Designing a minibinder against a mannose-6-phosphate isomerase domain

A phenylalanine on one of the target's strands stands out at this site, where both helices of the starting binder meet it. The target is a mannose-6-phosphate isomerase type II C-terminal domain-containing protein from Alphaproteobacteria, and the binder has 84 residues. All structures and binding effects here come from prediction, and none from laboratory measurement.

Target: MNIAFAENAFVPDLKQGGKWQTFAWGICKPLTQQDRFKVHHLVLRPGKSLDRESHFHRAEHWIVVSGSARATICGQTHEIFENQSIDIPVGQVHCLENHGKVDLHLIEIQSGTYLGEDDAQQHEDGVAA

Starting binder: GKTQAQLDKEDLKNLKLIKKEVMEFFTKKKDKNGKDYYEFSVDGEELPFGAEGYENLQNRFEELIKKYKKKLKKSEKEEKKKAQ

Predicted structure:
């Protein structure tokens, strides 16, 4: 049983809204889900980045709503601007960075047979390249 | 069990529902000149969107839906080959 997600769901800001998950890099808010799909609204603060990860059982689709994103997928870097999107196939190592000066607002769509938060393989920078 | 075509069909249905549910976080508004715009609500904060921005987000979902339609078409073609 992986309780790391439950600890994040215990975000100290429950008195102020209670729906968000707060991280050092920003905020993750669940929007909706269906069978084999989860959708989050991510807010990534300026200068922050997510860990390099891959997933065995899910693909992701990222839509930039506001701001700009630097997506690195299997060592290839893409700049994604407002109203653009990118696909992350199952198994591909990826990370997301906000090198801009404003918050990045992103809609993350996860799709696959297993969408548990424990389906995340961390990768070290510079070693996996 | 379900065939790959049946699974892909269910995925397409659910993705369309996901689009509908996500777009429901946007509320249509009018400015002081009567022109439409939208607000995307995040608990306690609202992000204004123009009608163009809203349309662009719909288009990004439709691009994803098109990819799923292509997957379904491929799996239906494979199923048809096996039936012959």
């Amino acid at each position: 049983m992986n309780i790391a997600f439950a600890e994040n769901a215990f975000v100290p800001d429950l008195k102020q809204g209670g729906k968000w998950q707060t991280f050092a890099w920003g905020i993750c808010k669940p929007l909706t889900q269906q069978d084999r799909f989860k959708v989050h609204h991510l807010v990534l603060r300026p200068g922050k980045s997510l860990d390099r990860e891959s997933h065995f059982h899910r693909a992701e689709h990222w839509i930039v709503v506001s701001g700009s994103a630097r997506a690195t997928i299997c060592g290839q870097t893409h700049e994604i601007f407002e109203n653009q999107s990118i696909d992350i196939p199952v198994g591909q190592v990826h990370c997301l960075e906000n090198h801009g000066k404003v918050d990045l607002h992103l809609i993350e769509i996860q799709s696959g047979t297993y969408l548990g938060e424990d389906d995340a393989q961390q990768h070290e920078d510079g070693v996996a390249a | 069990g379900k065939t790959q075509a049946q699974l892909d069909k269910e995925d397409l249905k659910n993705l369309k529902l996901i689009k509908k549910e996500v777009m429901e976080f946007f509320t249509k508004k009018k400015d002081k000149n009567g022109k439409d715009y939208y607000e995307f609500s995040v608990d306690g904060e609202e992000l204004p969107f123009g009608a163009e921005g809203y349309e662009n987000l719909q288009n990004r979902f439709e691009e994803l839906i098109k990819k799923y339609k292509k997957k379904l078409k491929k799996s239906e073609k494979e199923e048809k080959k096996k039936a012959q």

The binder's first helix lies along target Thr32, Gln34, Phe37 and Val39, its strands reach Leu31, His41 and Val65, and its second helix covers target His61, Ile63 and Ile109. Every substitution is made in the binder, and each mutant is compared with the reference, the best design so far.

1. What happens when valine 22 goes to alanine? The mutant ranks better and becomes the reference. The smaller side chain still rests on target Val39, but the binder shifts: its Glu24 and Phe25 reach target Lys15, its Phe40 reaches Ile107, and hydrogen bonds to target Gln34 and Asp35 disappear. Less bulk may let the helix settle more comfortably.

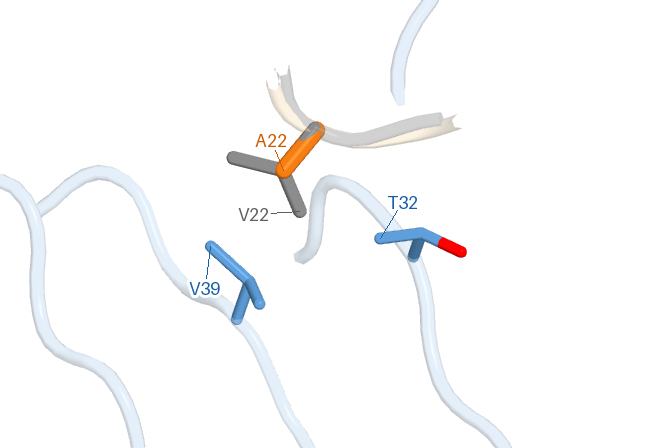
Valine 22 to alanine near target Thr32 and Val39, with the old binder laid onto the new pose, the old side chain gray, the new orange and target residues blue. In every panel, a dashed line is a polar contact in that particular model; a bond that most other predictions lack is treated as absent in the text.

2. How does leucine 64 to asparagine fare? It ranks far worse. The leucine lies against target His61, whereas the mutant cannot be placed on the target with confidence. A polar amide is probably a poor replacement for hydrocarbon beside that ring.

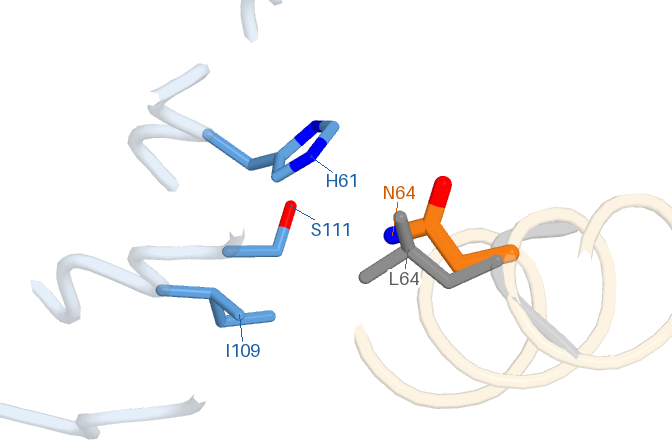
Leucine 64 to asparagine, laid onto the earlier pose, with target His61, Ile109 and Ser111.

3. What about glycine 44 to leucine with glycine 53 to threonine? The pair scores far below the reference. Leu44 finds no lasting partner. Thr53 meets target Val65 and hydrogen-bonds to Asn83, but binder Asn56 loses its bond to target Ser85. Either glycine may supply needed room or backbone freedom.

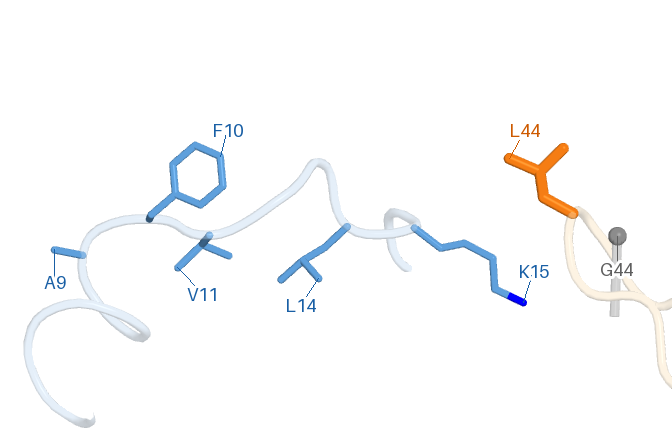
Glycine 44 to leucine, with target Phe10, Val11 and Leu14.

4. Where do arginine 60 to lysine and leucine 64 to glutamate lead? This mutant underperforms badly in silico. Lys60 keeps the salt bridge to target Asp87 while trading Ile63 for His61, and Glu64 has no steady contact. A polar residue at 64 is again suspect, though the lysine may share the blame.

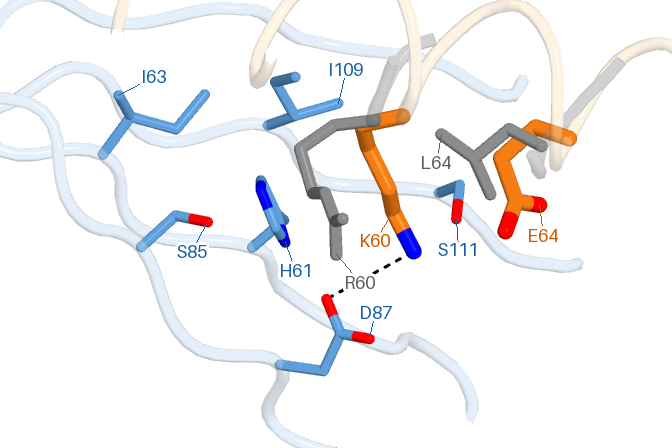
Arginine 60 to lysine and leucine 64 to glutamate, with target His61, Ile63 and Asp87.

5. What comes of phenylalanine 26 to methionine with phenylalanine 40 to leucine? The design ranks worse. Met26 lets go of target Ile107, and Leu40 keeps His41 but misses Leu31 and Ile107. The rings seem to cover this largely nonpolar patch more fully, although their separate contributions are unresolved here.

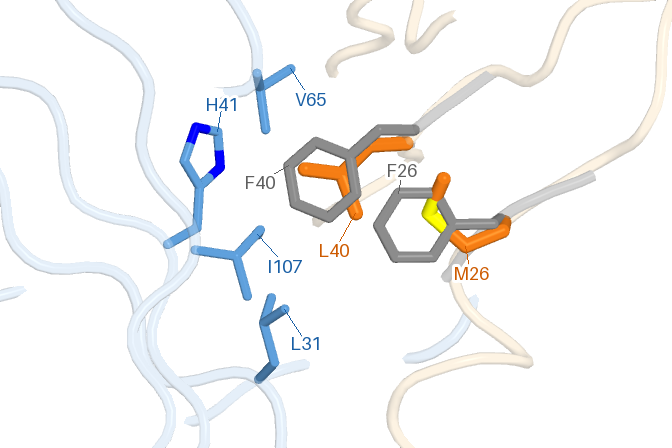
Phenylalanine 26 to methionine and phenylalanine 40 to leucine, with target Leu31, His41 and Ile107.

6. How does phenylalanine 49 to leucine compare? It scores below the reference. The ring spans target Val65 and Asn83, while leucine retains only Asn83, presumably because it is too short to cover both.

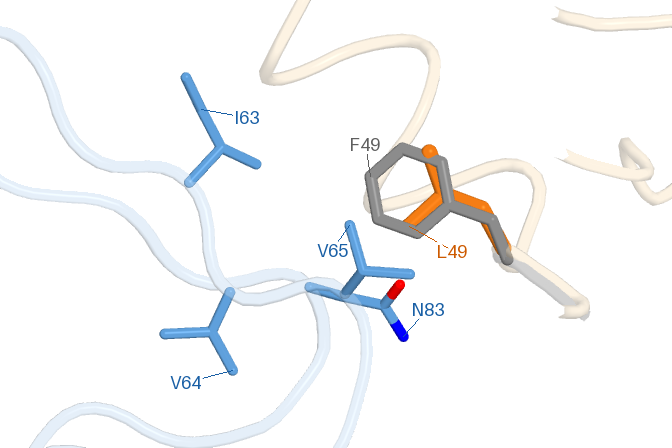
Phenylalanine 49 to leucine, with target Val65 and Asn83.

7. And asparagine 14 to phenylalanine? The mutant underperforms in silico. Both side chains lie against target Gln34 and Phe37, so the ring adds no partner. Meanwhile binder Glu24 and Phe25 lose target Lys15, suggesting that the extra bulk nudges the helix.

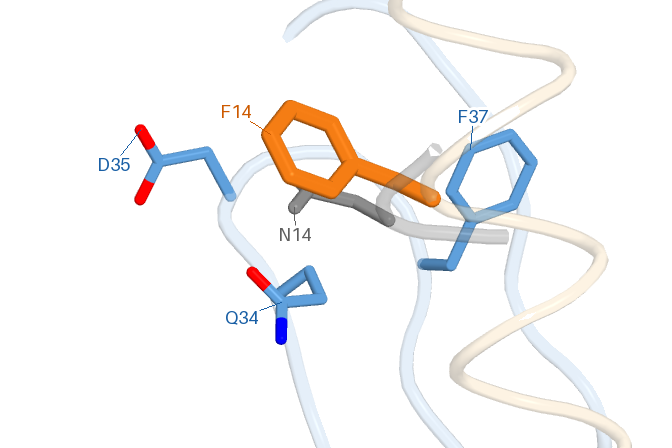
Asparagine 14 to phenylalanine, with target Gln34, Asp35 and Phe37.

8. What does phenylalanine 49 to serine do? It ranks far worse. Serine only grazes target Val65, and binder Asn56 and Phe61 lose target Ser85 and Val39 respectively. The drop exceeds leucine's, which fits a need for a large hydrophobic side chain.

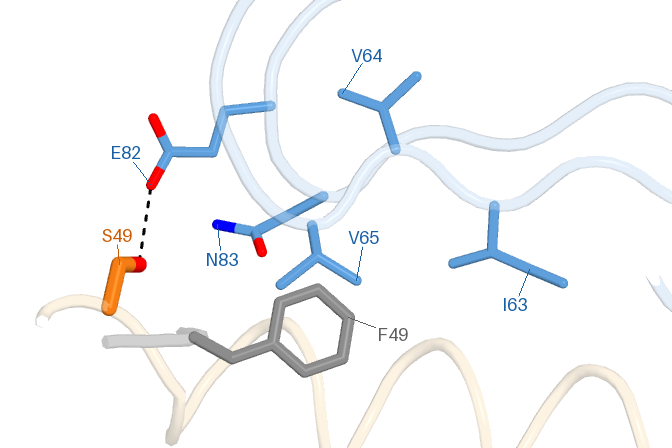
Phenylalanine 49 to serine, with target Ile63, Val65 and Asn83.

9. What follows from glycine 44 to arginine with glycine 50 to leucine? Together they score far below the reference. Arg44 settles on nothing in the target. Gly50's backbone hydrogen bond to target Asn83 gives way to packing by the leucine, and the bond to target Ser85 also goes. These loops may need glycine's flexibility, but neither substitution is tested alone.

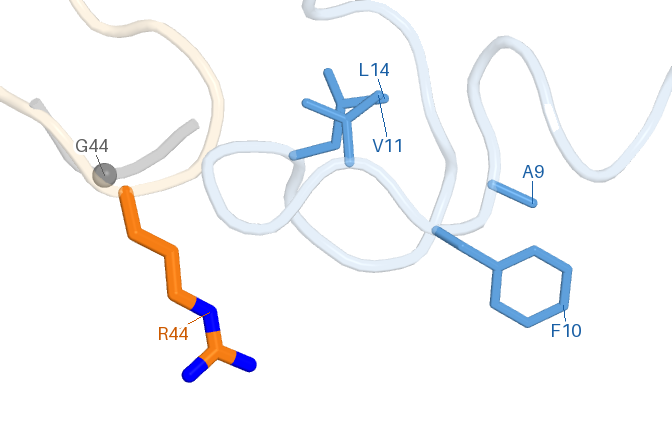
Glycine 44 to arginine, with target Phe10, Val11 and Leu14.

10. How about phenylalanine 25 to tyrosine with phenylalanine 49 to leucine? The combination ranks worse. Tyr25 adds a hydrogen bond to the backbone of target Leu31 but leaves Lys15 and Gln16. Leu49 this time holds target Val65 and misses Asn83. Since that leucine underperforms by itself, the tyrosine's own effect is unclear.

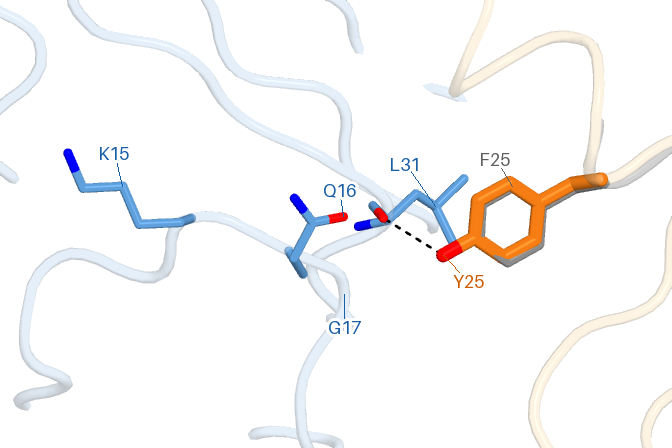
Phenylalanine 25 to tyrosine, with target Lys15, Gln16 and Leu31.

11. What is the effect of phenylalanine 61 to tyrosine? The mutant underperforms by a wide margin in silico. Phenylalanine sits against target Val39 and Ile109, and with tyrosine no reliable binding arrangement emerges. Those hydrocarbon neighbours probably offer the hydroxyl neither space nor a hydrogen bond.

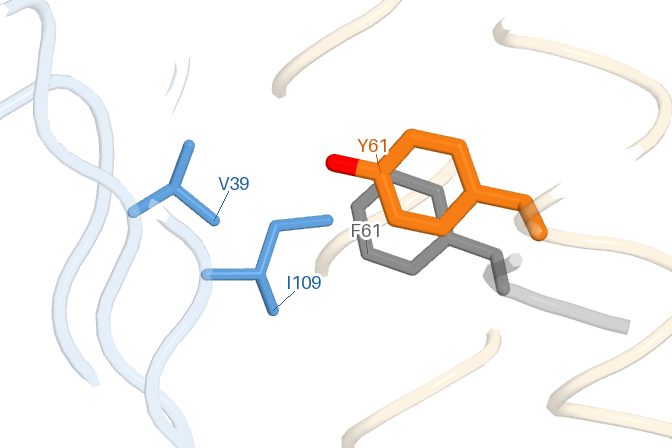
Phenylalanine 61 to tyrosine, with target Val39 and Ile109.

12. Where does glycine 44 to leucine with leucine 47 to glutamine stand? It scores below the reference. Leu44 again has no stable contact. Gln47 stays on target His105 and hydrogen-bonds to Ser66, but gives up Val65. That bond may not repay the lost hydrophobic packing, or the change at 44 may be responsible.

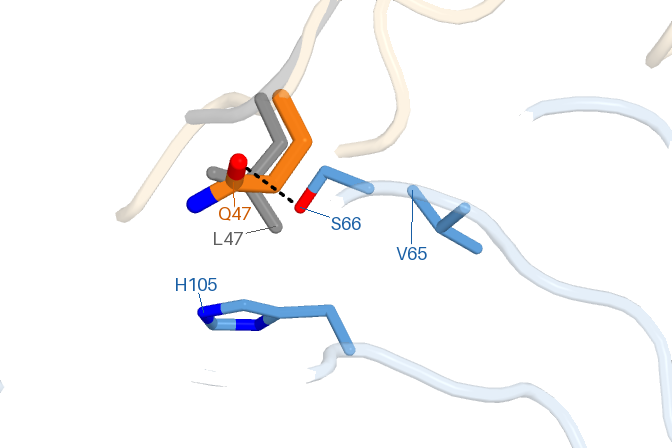
Leucine 47 to glutamine, with target Val65, Ser66 and His105.

13. What about aspartate 43 to glutamate with phenylalanine 61 to methionine? This pair ranks worse. Glu43 leaves target Phe5 and merely brushes Trp20 and Lys29. Met61 keeps target Ile109 but loses Val39, and the contacts with target Lys15 vanish too. A flexible chain may fill the ring's place incompletely, though either substitution could matter.

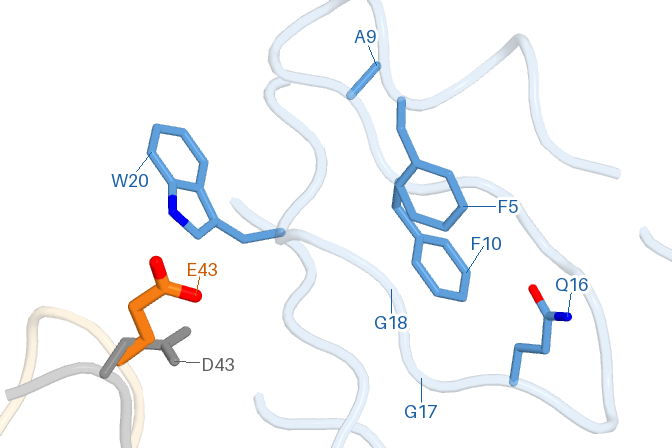
Aspartate 43 to glutamate, with target Phe5 and Trp20.

14. How do glutamate 21 to asparagine and valine 42 to serine fare? The mutant outperforms the reference in silico and replaces it, carrying both forward with Ala22. Asn21 preserves the hydrogen bond to target Thr32 and adds packing on Leu14. Ser42 exchanges contact with target Leu31 for a hydrogen bond to His41 and a backbone bond to Lys29. Short polar side chains seem to suit these spots, even with the salt bridge to target Lys15 lost, but the credit cannot be divided.

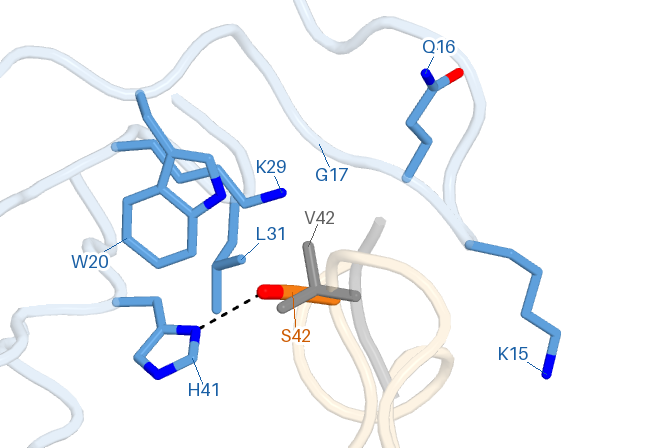
Valine 42 to serine, with target Lys29, Leu31 and His41.

15. What does phenylalanine 40 to leucine do alone? It scores far below the new reference. The ring touches target Leu31, His41, Val65 and Ile107, while leucine retains only His41. Binder Phe49 and Gly50 also lose target Asn83, so the ring probably helps seat the neighbouring strand.

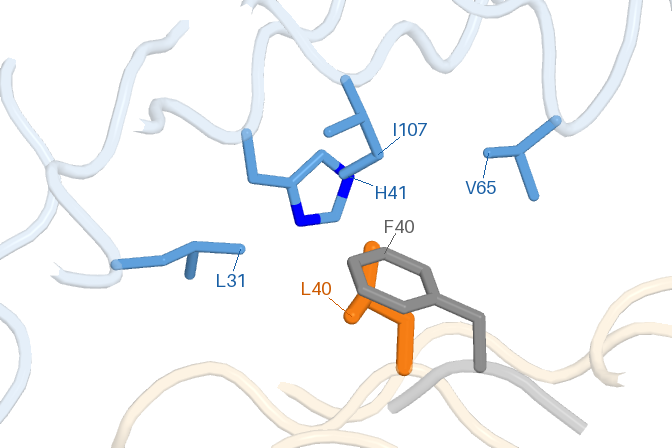
Phenylalanine 40 to leucine, with target Leu31, His41, Val65 and Ile107.

16. And glutamate 45 to isoleucine with leucine 47 to valine? The mutant ranks worse. Ile45 reaches target Trp20, where glutamate had no steady partner, and Val47 keeps Val65 and His105. These local contacts do not explain the decline. It may reflect losses elsewhere, with binder Phe26 leaving target Ile107 and Phe40 leaving Val65.

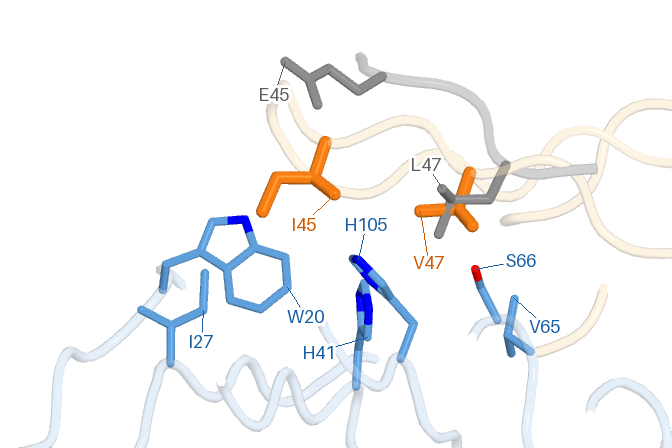
Glutamate 45 to isoleucine and leucine 47 to valine, with target Trp20, Val65 and His105.

The overall best is mutant 14, combining valine 22 to alanine, glutamate 21 to asparagine and valine 42 to serine. It ranks far better than the start, and its interface is predicted with confidence.

Final binder: GKTQAQLDKEDLKNLKLIKKNAMEFFTKKKDKNGKDYYEFSSDGEELPFGAEGYENLQNRFEELIKKYKKKLKKSEKEEKKKAQ

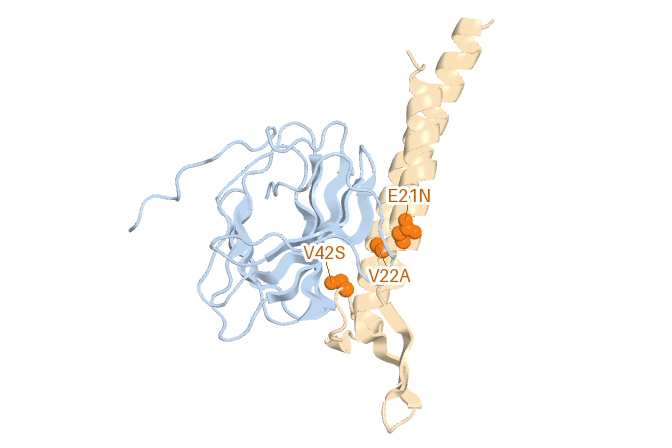
The final complex, with the target pale blue, the binder pale orange and the changed side chains as orange spheres.

What, then, does this target want? The predictions favor large hydrophobic side chains on its strands: binder Phe40 over Leu31, His41, Val65 and Ile107, Phe49 over Ile63, Val65 and Asn83, Phe61 against Val39 and Ile109, and Leu64 beside His61. They also favor small Ala22 against target Val39 and, as a pair, short polar Asn21 and Ser42, bonding to target Thr32 and His41. The modelled interface retains binder Leu15, Ile18 and Tyr68 around target Phe37, and salt bridges from binder Asp11 and Arg60 to target Arg36 and Asp87.

The predictions disfavor smaller residues at binder positions 40 and 49, a hydroxyl on the ring at 61, polar residues at 64 and a phenylalanine at 14. Less certainly, since they change only in pairs, glycines 44, 50 and 53 appear best left in place.